# Tuning a nanobody against ribosomal RNA methyltransferase H, mutation by mutation

The target is the ribosomal RNA large subunit methyltransferase H from Pseudomonadota.

Target sequence: MRIQLLTPGHKMPDWVATAFMDYNQRLPQHLALQLVPITPAGGLKNQSPEAIKFREAEAIRQHTKPGDLNISFDERGKKIDTAYLSGQLANWQMNGVDVNLIVGGAEGLHDTLIKQSQYQWSLSALTFPHQLVKVIIVEQIYRAYSLLNNHPYHRA

Starting nanobody, the first reference: EVQLVESGGGLVQPGGSLRLSCAASGRGVDEYRIGWFRQAPGKGRELVASINGDDGKTYYPDSVEGRFTISRDNAKRMVYLQMNSLRAEDTAVYYCAAVNSRNRGRFRVYWGQGTQVTVSS

This is the structural model for those sequences.
Amino acid sequence: MRIQLLTPGHKMPDWVATAFMDYNQRLPQHLALQLVPITPAGGLKNQSPEAIKFREAEAIRQHTKPGDLNISFDERGKKIDTAYLSGQLANWQMNGVDVNLIVGGAEGLHDTLIKQSQYQWSLSALTFPHQLVKVIIVEQIYRAYSLLNNHPYHRA
Amino acid sequence: EVQLVESGGGLVQPGGSLRLSCAASGRGVDEYRIGWFRQAPGKGRELVASINGDDGKTYYPDSVEGRFTISRDNAKRMVYLQMNSLRAEDTAVYYCAAVNSRNRGRFRVYWGQGTQVTVSS
Repeated sequence: MRIQLLTPGHKMPDWVATAFMDYNQRLPQHLALQLVPITPAGGLKNQSPEAIKFREAEAIRQHTKPGDLNISFDERGKKIDTAYLSGQLANWQMNGVDVNLIVGGAEGLHDTLIKQSQYQWSLSALTFPHQLVKVIIVEQIYRAYSLLNNHPYHRA
Repeated sequence: EVQLVESGGGLVQPGGSLRLSCAASGRGVDEYRIGWFRQAPGKGRELVASINGDDGKTYYPDSVEGRFTISRDNAKRMVYLQMNSLRAEDTAVYYCAAVNSRNRGRFRVYWGQGTQVTVSS
């Protein structure tokens, strides 16, 4: 099994890369997030938000396979908590399933990708900068893993 | 509410075999996915085997493939882990765990208290 983080965006700034790796290295190899670089589609002049989202969804799909568990992060999705995510993490391991965590670029995710995902989750009612979302996701995975292991980190 | 009780741990020589048992009780437990995790000192819990309640499909991570076999007897409400060709690195506390993956609104994990397995010459 493996977990991919599929999100359009430019190369991470050094402070983001440092924070991301700090949490990611604490995870066992099969739960560590594989960050897949996906080029943002917003480089062409006068593209509509819908055209940008469509092209980014096409690029994301190229990194998915039949049988993968696709999870789209969308503000309209289920509000999840640590206990829920911890149970999901245990279930992923027990199934040996490959997981794709899908986060939209600046324009968000194309609706077809959201509808095709097995789960639609929301991290928060708040809005976060795109680069910070990567750190938040890896920290939340580590927190859920800590709960599985009864490690005191999850109580913070 | 699901309850899990492990048994069958102990001291065994390298190359030896051991069979762990998990007594599983509670409403609907026959449909739950049940797995064995192990935790060596200073390490996180690592899955070693799982078995689905409804179709009996099994899963083994690469680290234990070929040496461990999980089985399930729903009539007795028992899940077994047969461990063969044991090595020093198999020394850990072994936990039985259960998840009702059919309840997509909640993924509560139920854990047993664990049983110690020690592989030492």

Every structure and every binding outcome below was computed by structure prediction; none was measured in a laboratory.

1. The first trial paired p.Ser50Lys, in CDR2, with p.Arg104Tyr, in CDR3 (residues are counted straight along each chain). The binder's Ser50 hydrogen-bonded through its side chain to the backbone of the target's Met94 and rested against that residue. Arg104 held Tyr84 through its own backbone, reached the backbone of Gln118 with its side chain, and lay against Tyr119. Consequence of p.Ser50Lys with p.Arg104Tyr: much weaker predicted binding, so the starting design remained the reference. The model could not place the variant reliably, so its new contacts are unknown. One plausible factor is that tyrosine lacks arginine's positive charge, but the pair was not separated.

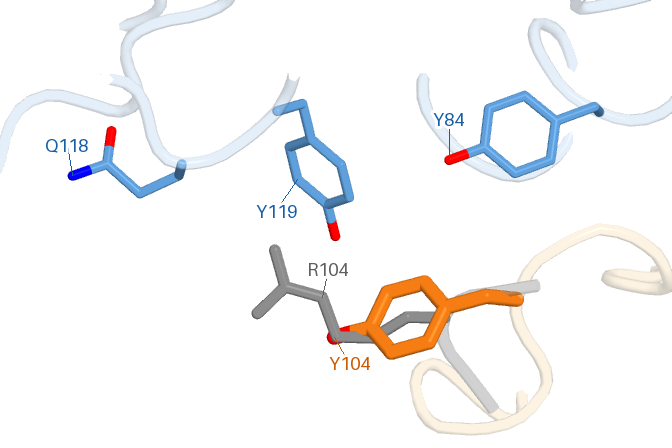
Close-up of p.Arg104Tyr laid onto the earlier design's pose, with the old side chain in gray, the new one in orange and the target's Tyr84, Gln118 and Tyr119 in blue. Dashes in these pictures mark polar contacts in a single prediction; the description keeps to bonds found in a majority of the models.

2. This trial joined p.Tyr32Phe in CDR1 to p.Gly105His in CDR3. The binder's Tyr32 had no lasting contact with the target, while Gly105 only grazed the target's Lys78 and Tyr84. In silico, p.Tyr32Phe plus p.Gly105His should raise affinity for the target, and the double mutant became the reference. Phe32 still made no lasting contact, and His105 met the same two residues just as lightly. The listed contacts do not explain the gain, nor do they show which mutation mattered.

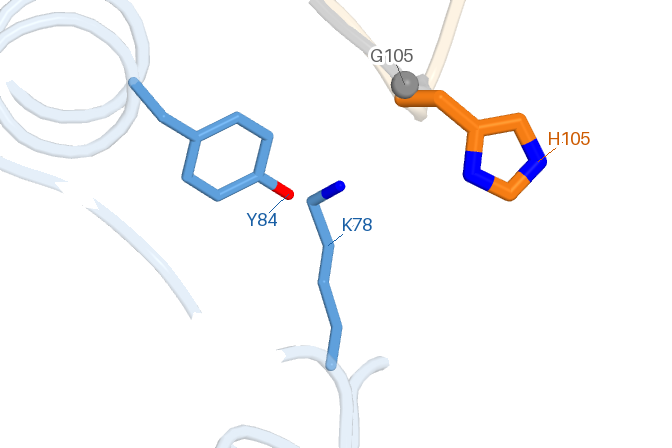
Close-up of p.Gly105His beside the target's Lys78 and Tyr84.

3. A single mutation followed in CDR3, p.Ser101Thr. The binder's Ser101 sat at the edge of the interface, lightly brushing the target's Asn91. The p.Ser101Thr variant was predicted to bring no gain and no loss, and the reference was kept. Thr101 brushed Asn91 as before. Elsewhere, the binder's Phe37 picked up the target's Ala90 and Val109 picked up Gly87, while Tyr59 let go of Asn95. Threonine adds just one methyl group to serine and keeps the hydroxyl, which fits so small an effect.

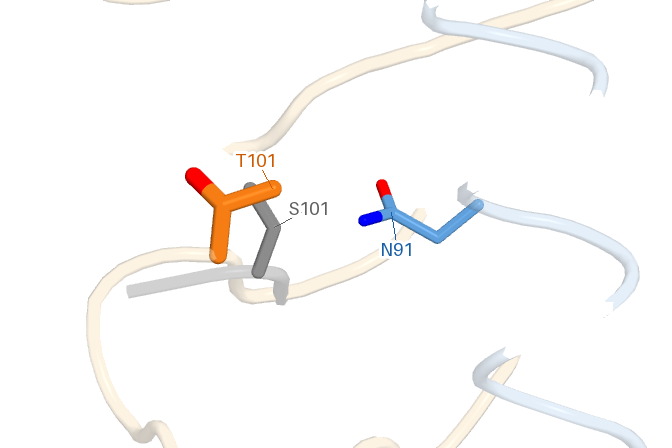
Close-up of p.Ser101Thr beside the target's Asn91.

4. Three mutations came together here: p.Arg33Gly and p.Gly35Leu in CDR1, and p.Ser50Asp in CDR2. In the reference, the binder's Arg33 hydrogen-bonded through its side chain to the target's Met94 backbone and to Asn95, and also lay against Met94. Gly35 just reached Met94, and Ser50 held that residue's backbone. The triple variant is annotated as strongly affinity-lowering by prediction, and the reference stood. No reliable placement emerged, so the new contacts cannot be read. Glycine at 33 has no side chain with which to replace arginine's polar contacts, though the other two changes may have done as much harm.

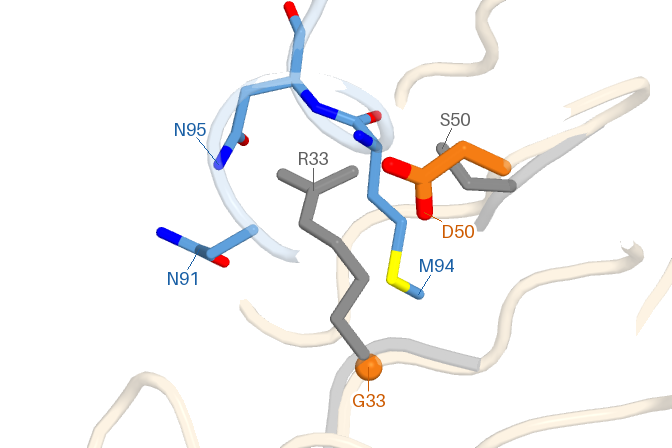
Close-up of p.Arg33Gly and p.Ser50Asp laid onto the earlier design's pose, near the target's Asn91, Met94 and Asn95.

5. Next came p.Arg33Ala and p.Ile34Met in CDR1 with p.Phe107Pro in CDR3. Arg33 had the Met94 and Asn95 contacts just described, and the binder's Ile34 touched Met94 only lightly. Phe107 lay across the target's Tyr84, Gly87, Gln88 and Asn91. For this variant, we'd expect binding to be far weaker than the reference's, which was retained. The model again gave no dependable position for the changed residues. Proline is smaller and more rigid than phenylalanine, a possible handicap at 107, but this trial cannot separate the three mutations.

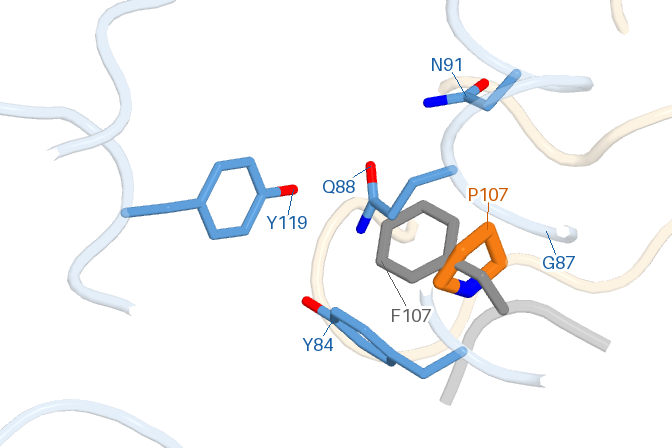
Close-up of p.Phe107Pro near the target's Tyr84, Gly87, Gln88, Asn91 and Tyr119.

6. This trial combined p.Arg33Gly in CDR1 with p.Arg106Gly and p.Phe107Trp in CDR3. The binder's Arg33 and Phe107 made the contacts already given, and Arg106 only skimmed the target's Tyr84. The prediction was a binder likely looser than the reference, which therefore stayed in place. Trp107 covered the same four target residues as Phe107 had. Gly33 kept only a faint touch on Met94, and Gly106 had no lasting contact. The missing polar side chain at 33 is a reasonable suspect, but the trial does not isolate it.

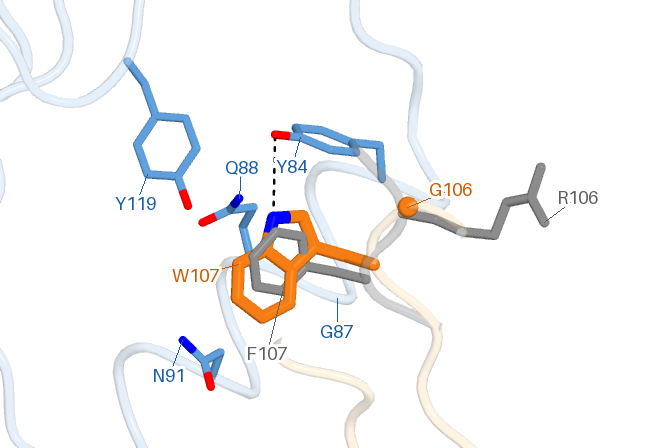
Close-up of p.Phe107Trp and p.Arg106Gly near the target's Tyr84, Gly87, Gln88, Asn91 and Tyr119.

7. Here p.Gly35Pro in CDR1 accompanied p.Phe107Gly in CDR3. The binder's Gly35 had a marginal contact with the target's Met94, and Phe107 covered Tyr84, Gly87, Gln88 and Asn91. Consequence of p.Gly35Pro with p.Phe107Gly: predicted binding weakened by a wide margin, and the reference was unchanged. Pro35 now pressed on Met94, and Gly107 formed a backbone-to-backbone hydrogen bond with Gly87. The binder's Val99 gained Ala90, but Phe37 lost Met94 and Arg104 lost its side-chain bond to the Gln118 backbone. Glycine's lack of a hydrophobic side chain probably contributed.

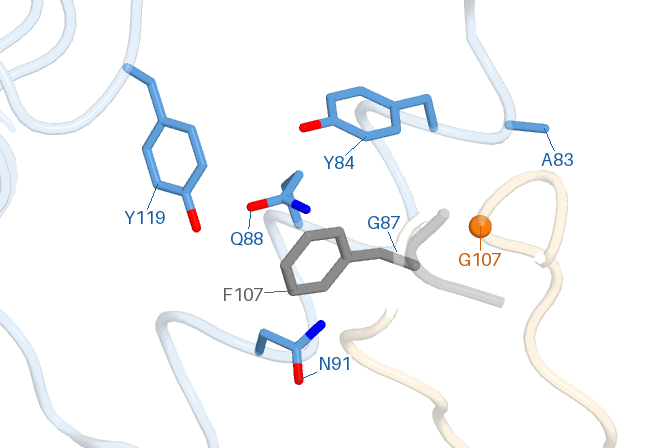
Close-up of p.Phe107Gly near the target's Ala83, Tyr84, Gly87, Gln88, Asn91 and Tyr119.

8. The three mutations in this trial were p.Arg33Lys in CDR1 and p.Arg104Tyr and p.Val109Arg in CDR3. Arg33 bonded to the target's Met94 backbone and Asn95; Arg104 engaged Tyr84, Gln118 and Tyr119; Val109 lightly met Gly87 and Ala90. In silico, the combination should lower affinity for the target severely, so the reference carried on. With no trustworthy pose, the replacement contacts are unknown. Val109Arg puts a charge where a small hydrophobic side chain had been, one possible problem among three.

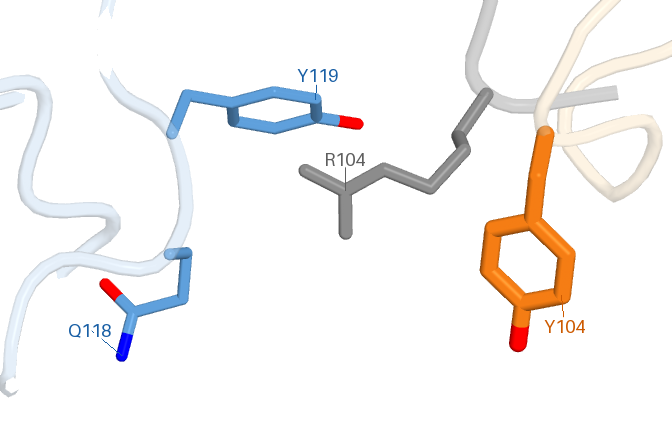
Close-up of p.Arg104Tyr laid onto the earlier design's pose, near the target's Gln118 and Tyr119.

9. A lone CDR2 mutation was tried next, p.Ser50Ile. The binder's Ser50 used its side chain to hydrogen-bond to the backbone of the target's Met94, and also rested on that residue. The p.Ser50Ile variant was dropped, as it was predicted to bind the target far worse, and the reference held. The variant's pose was too uncertain to interpret. Isoleucine is bulkier than serine and its side chain cannot hydrogen-bond, so losing the link to Met94 is a likely reason.

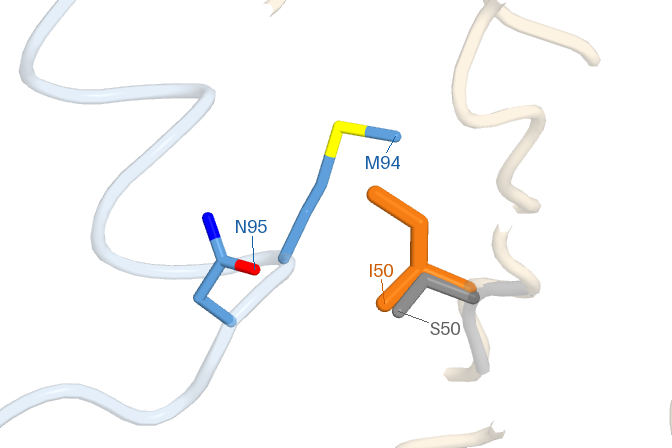
Close-up of p.Ser50Ile laid onto the earlier design's pose, near the target's Met94 and Asn95.

10. p.Gly35Ile in CDR1 was joined by p.Ser101Thr in CDR3. The binder's Gly35 had its slight contact with the target's Met94, and Ser101 had its slight contact with Asn91. This double variant is annotated as strongly affinity-lowering in the predictions, and the reference remained. Neither new side chain could be placed with confidence. Since p.Ser101Thr alone had been close to neutral against this same reference, suspicion falls on the much bulkier isoleucine at 35, although an effect of the pair together cannot be excluded.

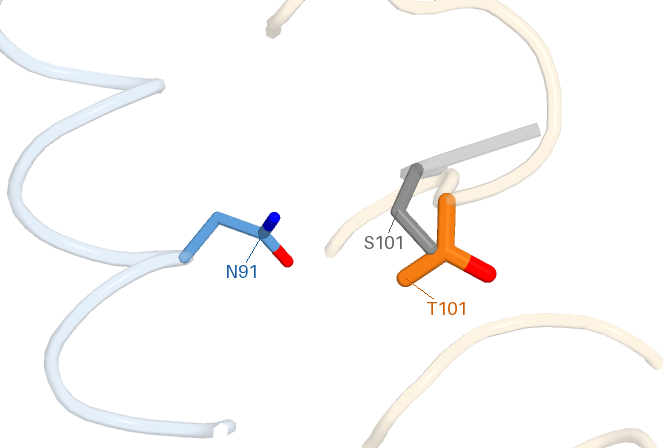
Close-up of p.Ser101Thr laid onto the earlier design's pose, near the target's Asn91.

11. p.Phe107Gly was now tested by itself. The binder's Phe107, in CDR3, lay over the target's Tyr84, Gly87, Gln88 and Asn91. For the p.Phe107Gly variant, we'd expect binding to be far weaker than the reference's, which was kept. Gly107 made only glancing contact with Ala83 and Tyr84, and the neighboring Arg104 lost its backbone hydrogen bond to Tyr84. Removing the whole side chain, and its hydrophobic surface with it, is the probable cause.

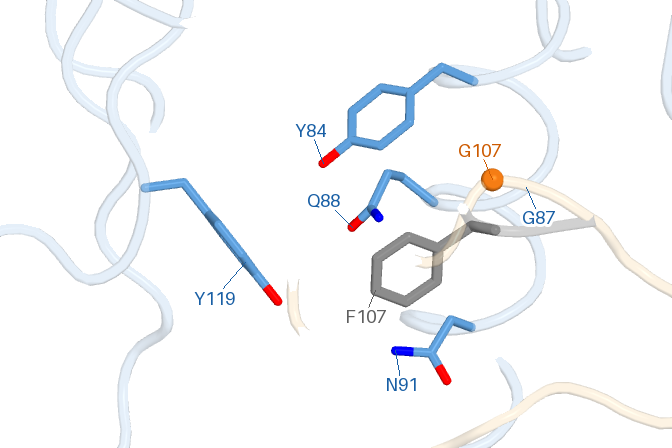
Close-up of p.Phe107Gly near the target's Tyr84, Gly87, Gln88, Asn91 and Tyr119.

12. p.Arg33Ala in CDR1 and p.Phe107Pro in CDR3 were made together. As before, the binder's Arg33 bonded to the target's Met94 backbone and Asn95, and Phe107 covered its four-residue patch. The prediction was a binder likely much looser than the reference, which did not change. Ala33 retained a weak touch on Met94. Pro107 still lay against Tyr84, Gly87 and Gln88, missing only Asn91. Alanine's lack of a polar group may have hurt, but the size of the drop is more than the contact list accounts for.

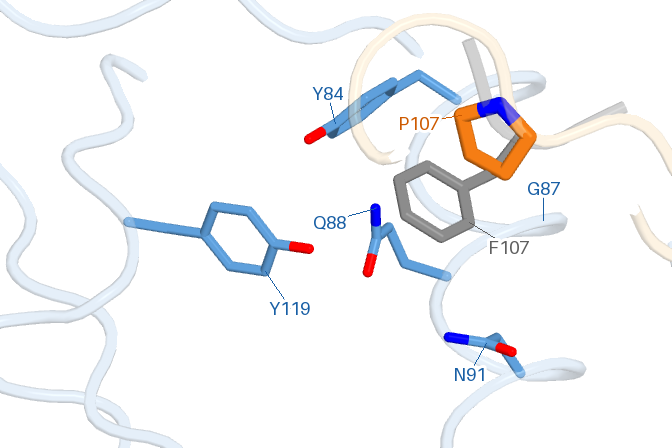
Close-up of p.Phe107Pro near the target's Tyr84, Gly87, Gln88, Asn91 and Tyr119.

13. This trial made p.Phe107Pro alone, replacing the same CDR3 phenylalanine and its contacts with the target's Tyr84, Gly87, Gln88 and Asn91. Consequence of p.Phe107Pro: strongly weakened predicted binding, and no change of reference. Pro107 was left with Tyr84 only. The smaller, stiffer ring seems a poor substitute here, and the result shows that proline at 107 is enough for a large predicted loss without any change at 33.

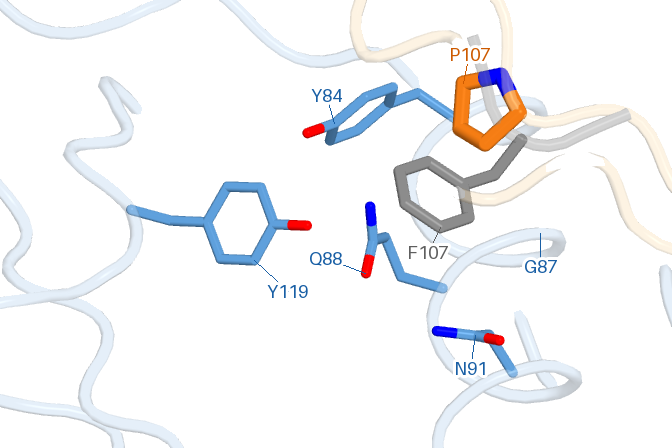
Close-up of p.Phe107Pro near the target's Tyr84, Gly87, Gln88, Asn91 and Tyr119.

14. The single mutation p.Arg33Asn took up the CDR1 position alone. The binder's Arg33 hydrogen-bonded to the target's Met94 backbone and to Asn95, and lay against Met94. In silico, p.Arg33Asn should raise affinity for the target, and this variant became the new reference. Asn33 gave up all those contacts and hydrogen-bonded to the target's Asn91 instead. A shorter, uncharged side chain that remains polar may suit this spot better, even with fewer contacts listed.

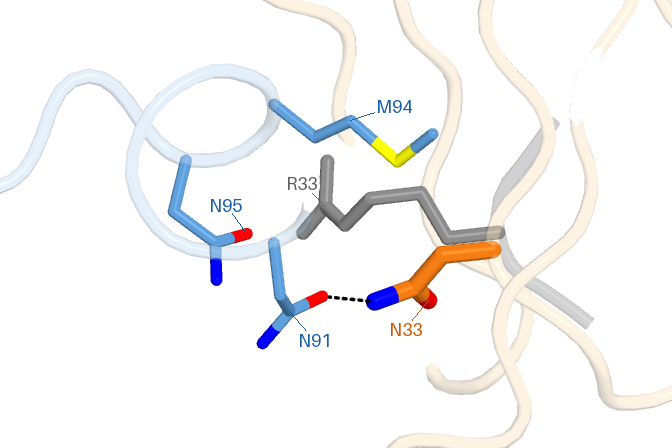
Close-up of p.Arg33Asn near the target's Asn91, Met94 and Asn95.

15. Working from Asn33, this trial brought together p.Asn33Ala in CDR1 and p.Val99Ile and p.Arg106Tyr in CDR3. The binder's Asn33 was bonded to the target's Asn91, Val99 rested on Asn91 too, and Arg106 skimmed Tyr84. The triple variant was dropped, being predicted to bind the target worse, and the reference was kept. Ile99 spread over Gly87, Asn91 and Met94, and Tyr106 skimmed Tyr84 as arginine had. Ala33 only brushed Met94. The lost polar link to Asn91 could outweigh the wider hydrophobic contact, though the mutations were not separated.

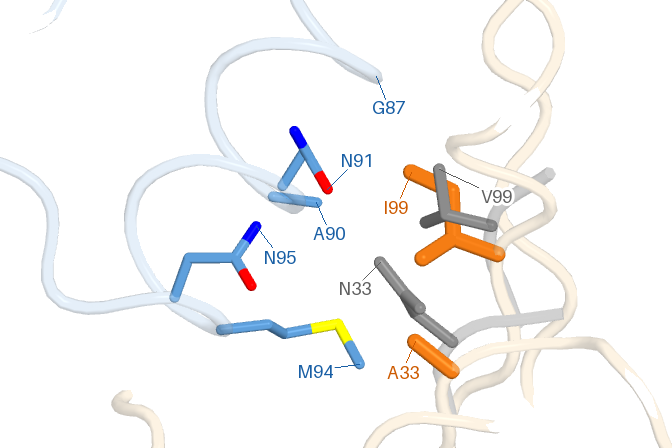
Close-up of p.Val99Ile and p.Asn33Ala near the target's Gly87, Ala90, Asn91, Met94 and Asn95.

16. p.Phe107Ala was tested singly. In the current reference, the binder's Phe107 reached the target's Tyr84, Gly87, Gln88, Asn91 and Tyr119. The p.Phe107Ala variant is annotated as affinity-lowering by prediction, so the reference stayed. Ala107 kept only Tyr84 and Gly87. Alanine is hydrophobic but small, and probably leaves too much of this patch uncovered.

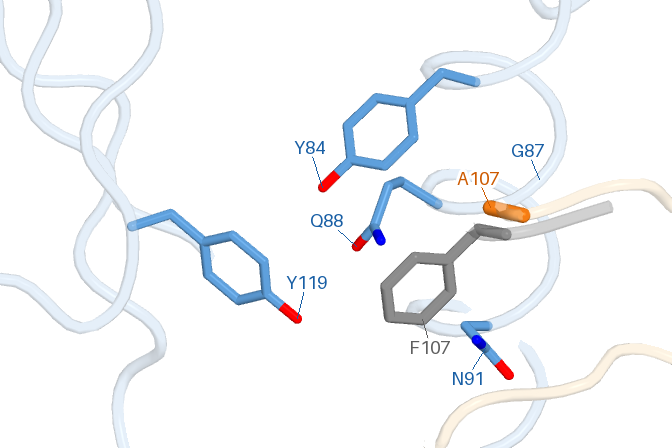
Close-up of p.Phe107Ala near the target's Tyr84, Gly87, Gln88, Asn91 and Tyr119.

17. This trial combined p.Asn52Asp in CDR2 with p.His105Glu and p.Phe107Ile in CDR3. The binder's Asn52 lightly touched the target's Asn95, His105 hydrogen-bonded to Lys78 through its backbone, and Phe107 covered its five-residue patch. For this variant, we'd expect binding to be stronger than the reference's, and it was carried forward. Glu105 kept the backbone bond and added a salt bridge to Lys78, an attraction of opposite charges that may have helped. Ile107 kept Tyr84, Gly87 and Gln88, Asp52 touched Asn95 as lightly as before, and the binder's Val109 gained Ala90. The individual contributions remain unknown.

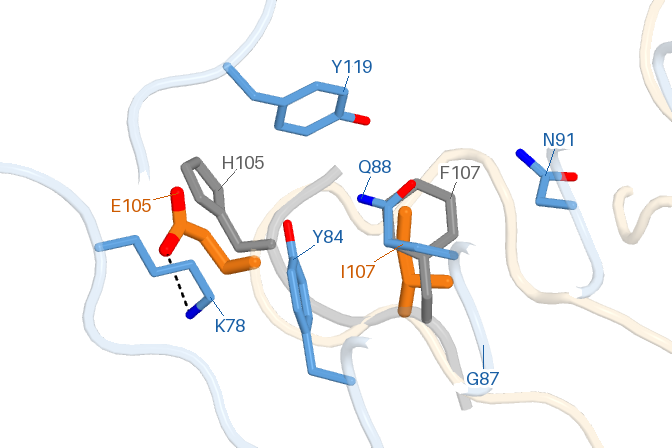
Close-up of p.Phe107Ile and p.His105Glu near the target's Lys78, Tyr84, Gly87, Gln88, Asn91 and Tyr119.

The variant from trial 17 is the overall best, predicted to bind far better than the starting nanobody. It differs from the start at five positions: Phe32, Asn33, Asp52, Glu105 and Ile107.

Final nanobody: EVQLVESGGGLVQPGGSLRLSCAASGRGVDEFNIGWFRQAPGKGRELVASIDGDDGKTYYPDSVEGRFTISRDNAKRMVYLQMNSLRAEDTAVYYCAAVNSRNRERIRVYWGQGTQVTVSS

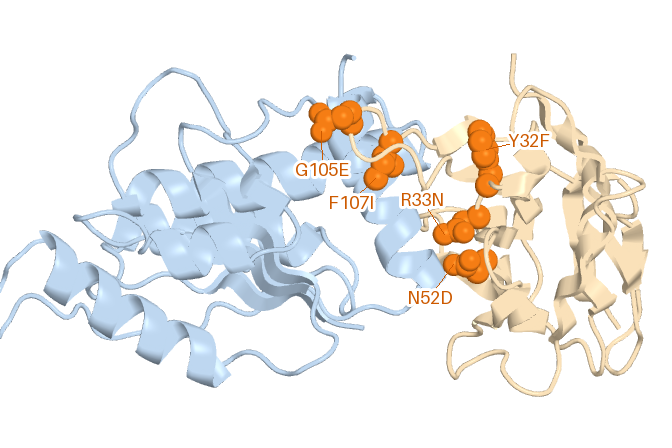
The whole final complex, with the target in pale blue, the binder in pale orange and the side chains that differ from the start as orange spheres.

What does this target want from a binder? The predictions favor a hydrophobic side chain of real size at binder position 107, over the target's Tyr84, Gly87 and Gln88. Phenylalanine served well, and isoleucine appeared in the best design. Alanine, glycine and proline each lowered predicted binding when tried alone, the last two severely. Tryptophan remains unsettled, because it was tested only alongside other changes.

Position 33 favors a compact polar residue: asparagine, bonded to the target's Asn91, improved on arginine by itself. Alanine, glycine and lysine there appeared only in weaker combinations. At position 50, the predictions favor keeping serine, whose side chain holds the Met94 backbone. Isoleucine alone was very damaging, and lysine and aspartate came only in failing groups.

An acidic residue at 105 is a sensible match for the target's Lys78, though its benefit was never isolated. Arg104 is worth keeping for its contacts with Tyr84, Gln118 and Tyr119; tyrosine there was seen only in much weaker combinations. The same caution applies to bulk at Gly35 and to a charge at Val109. Finally, counting contacts is not enough: asparagine at 33 was favored with fewer of them, and proline at 107 accompanied a large loss even when it kept most of its neighbors.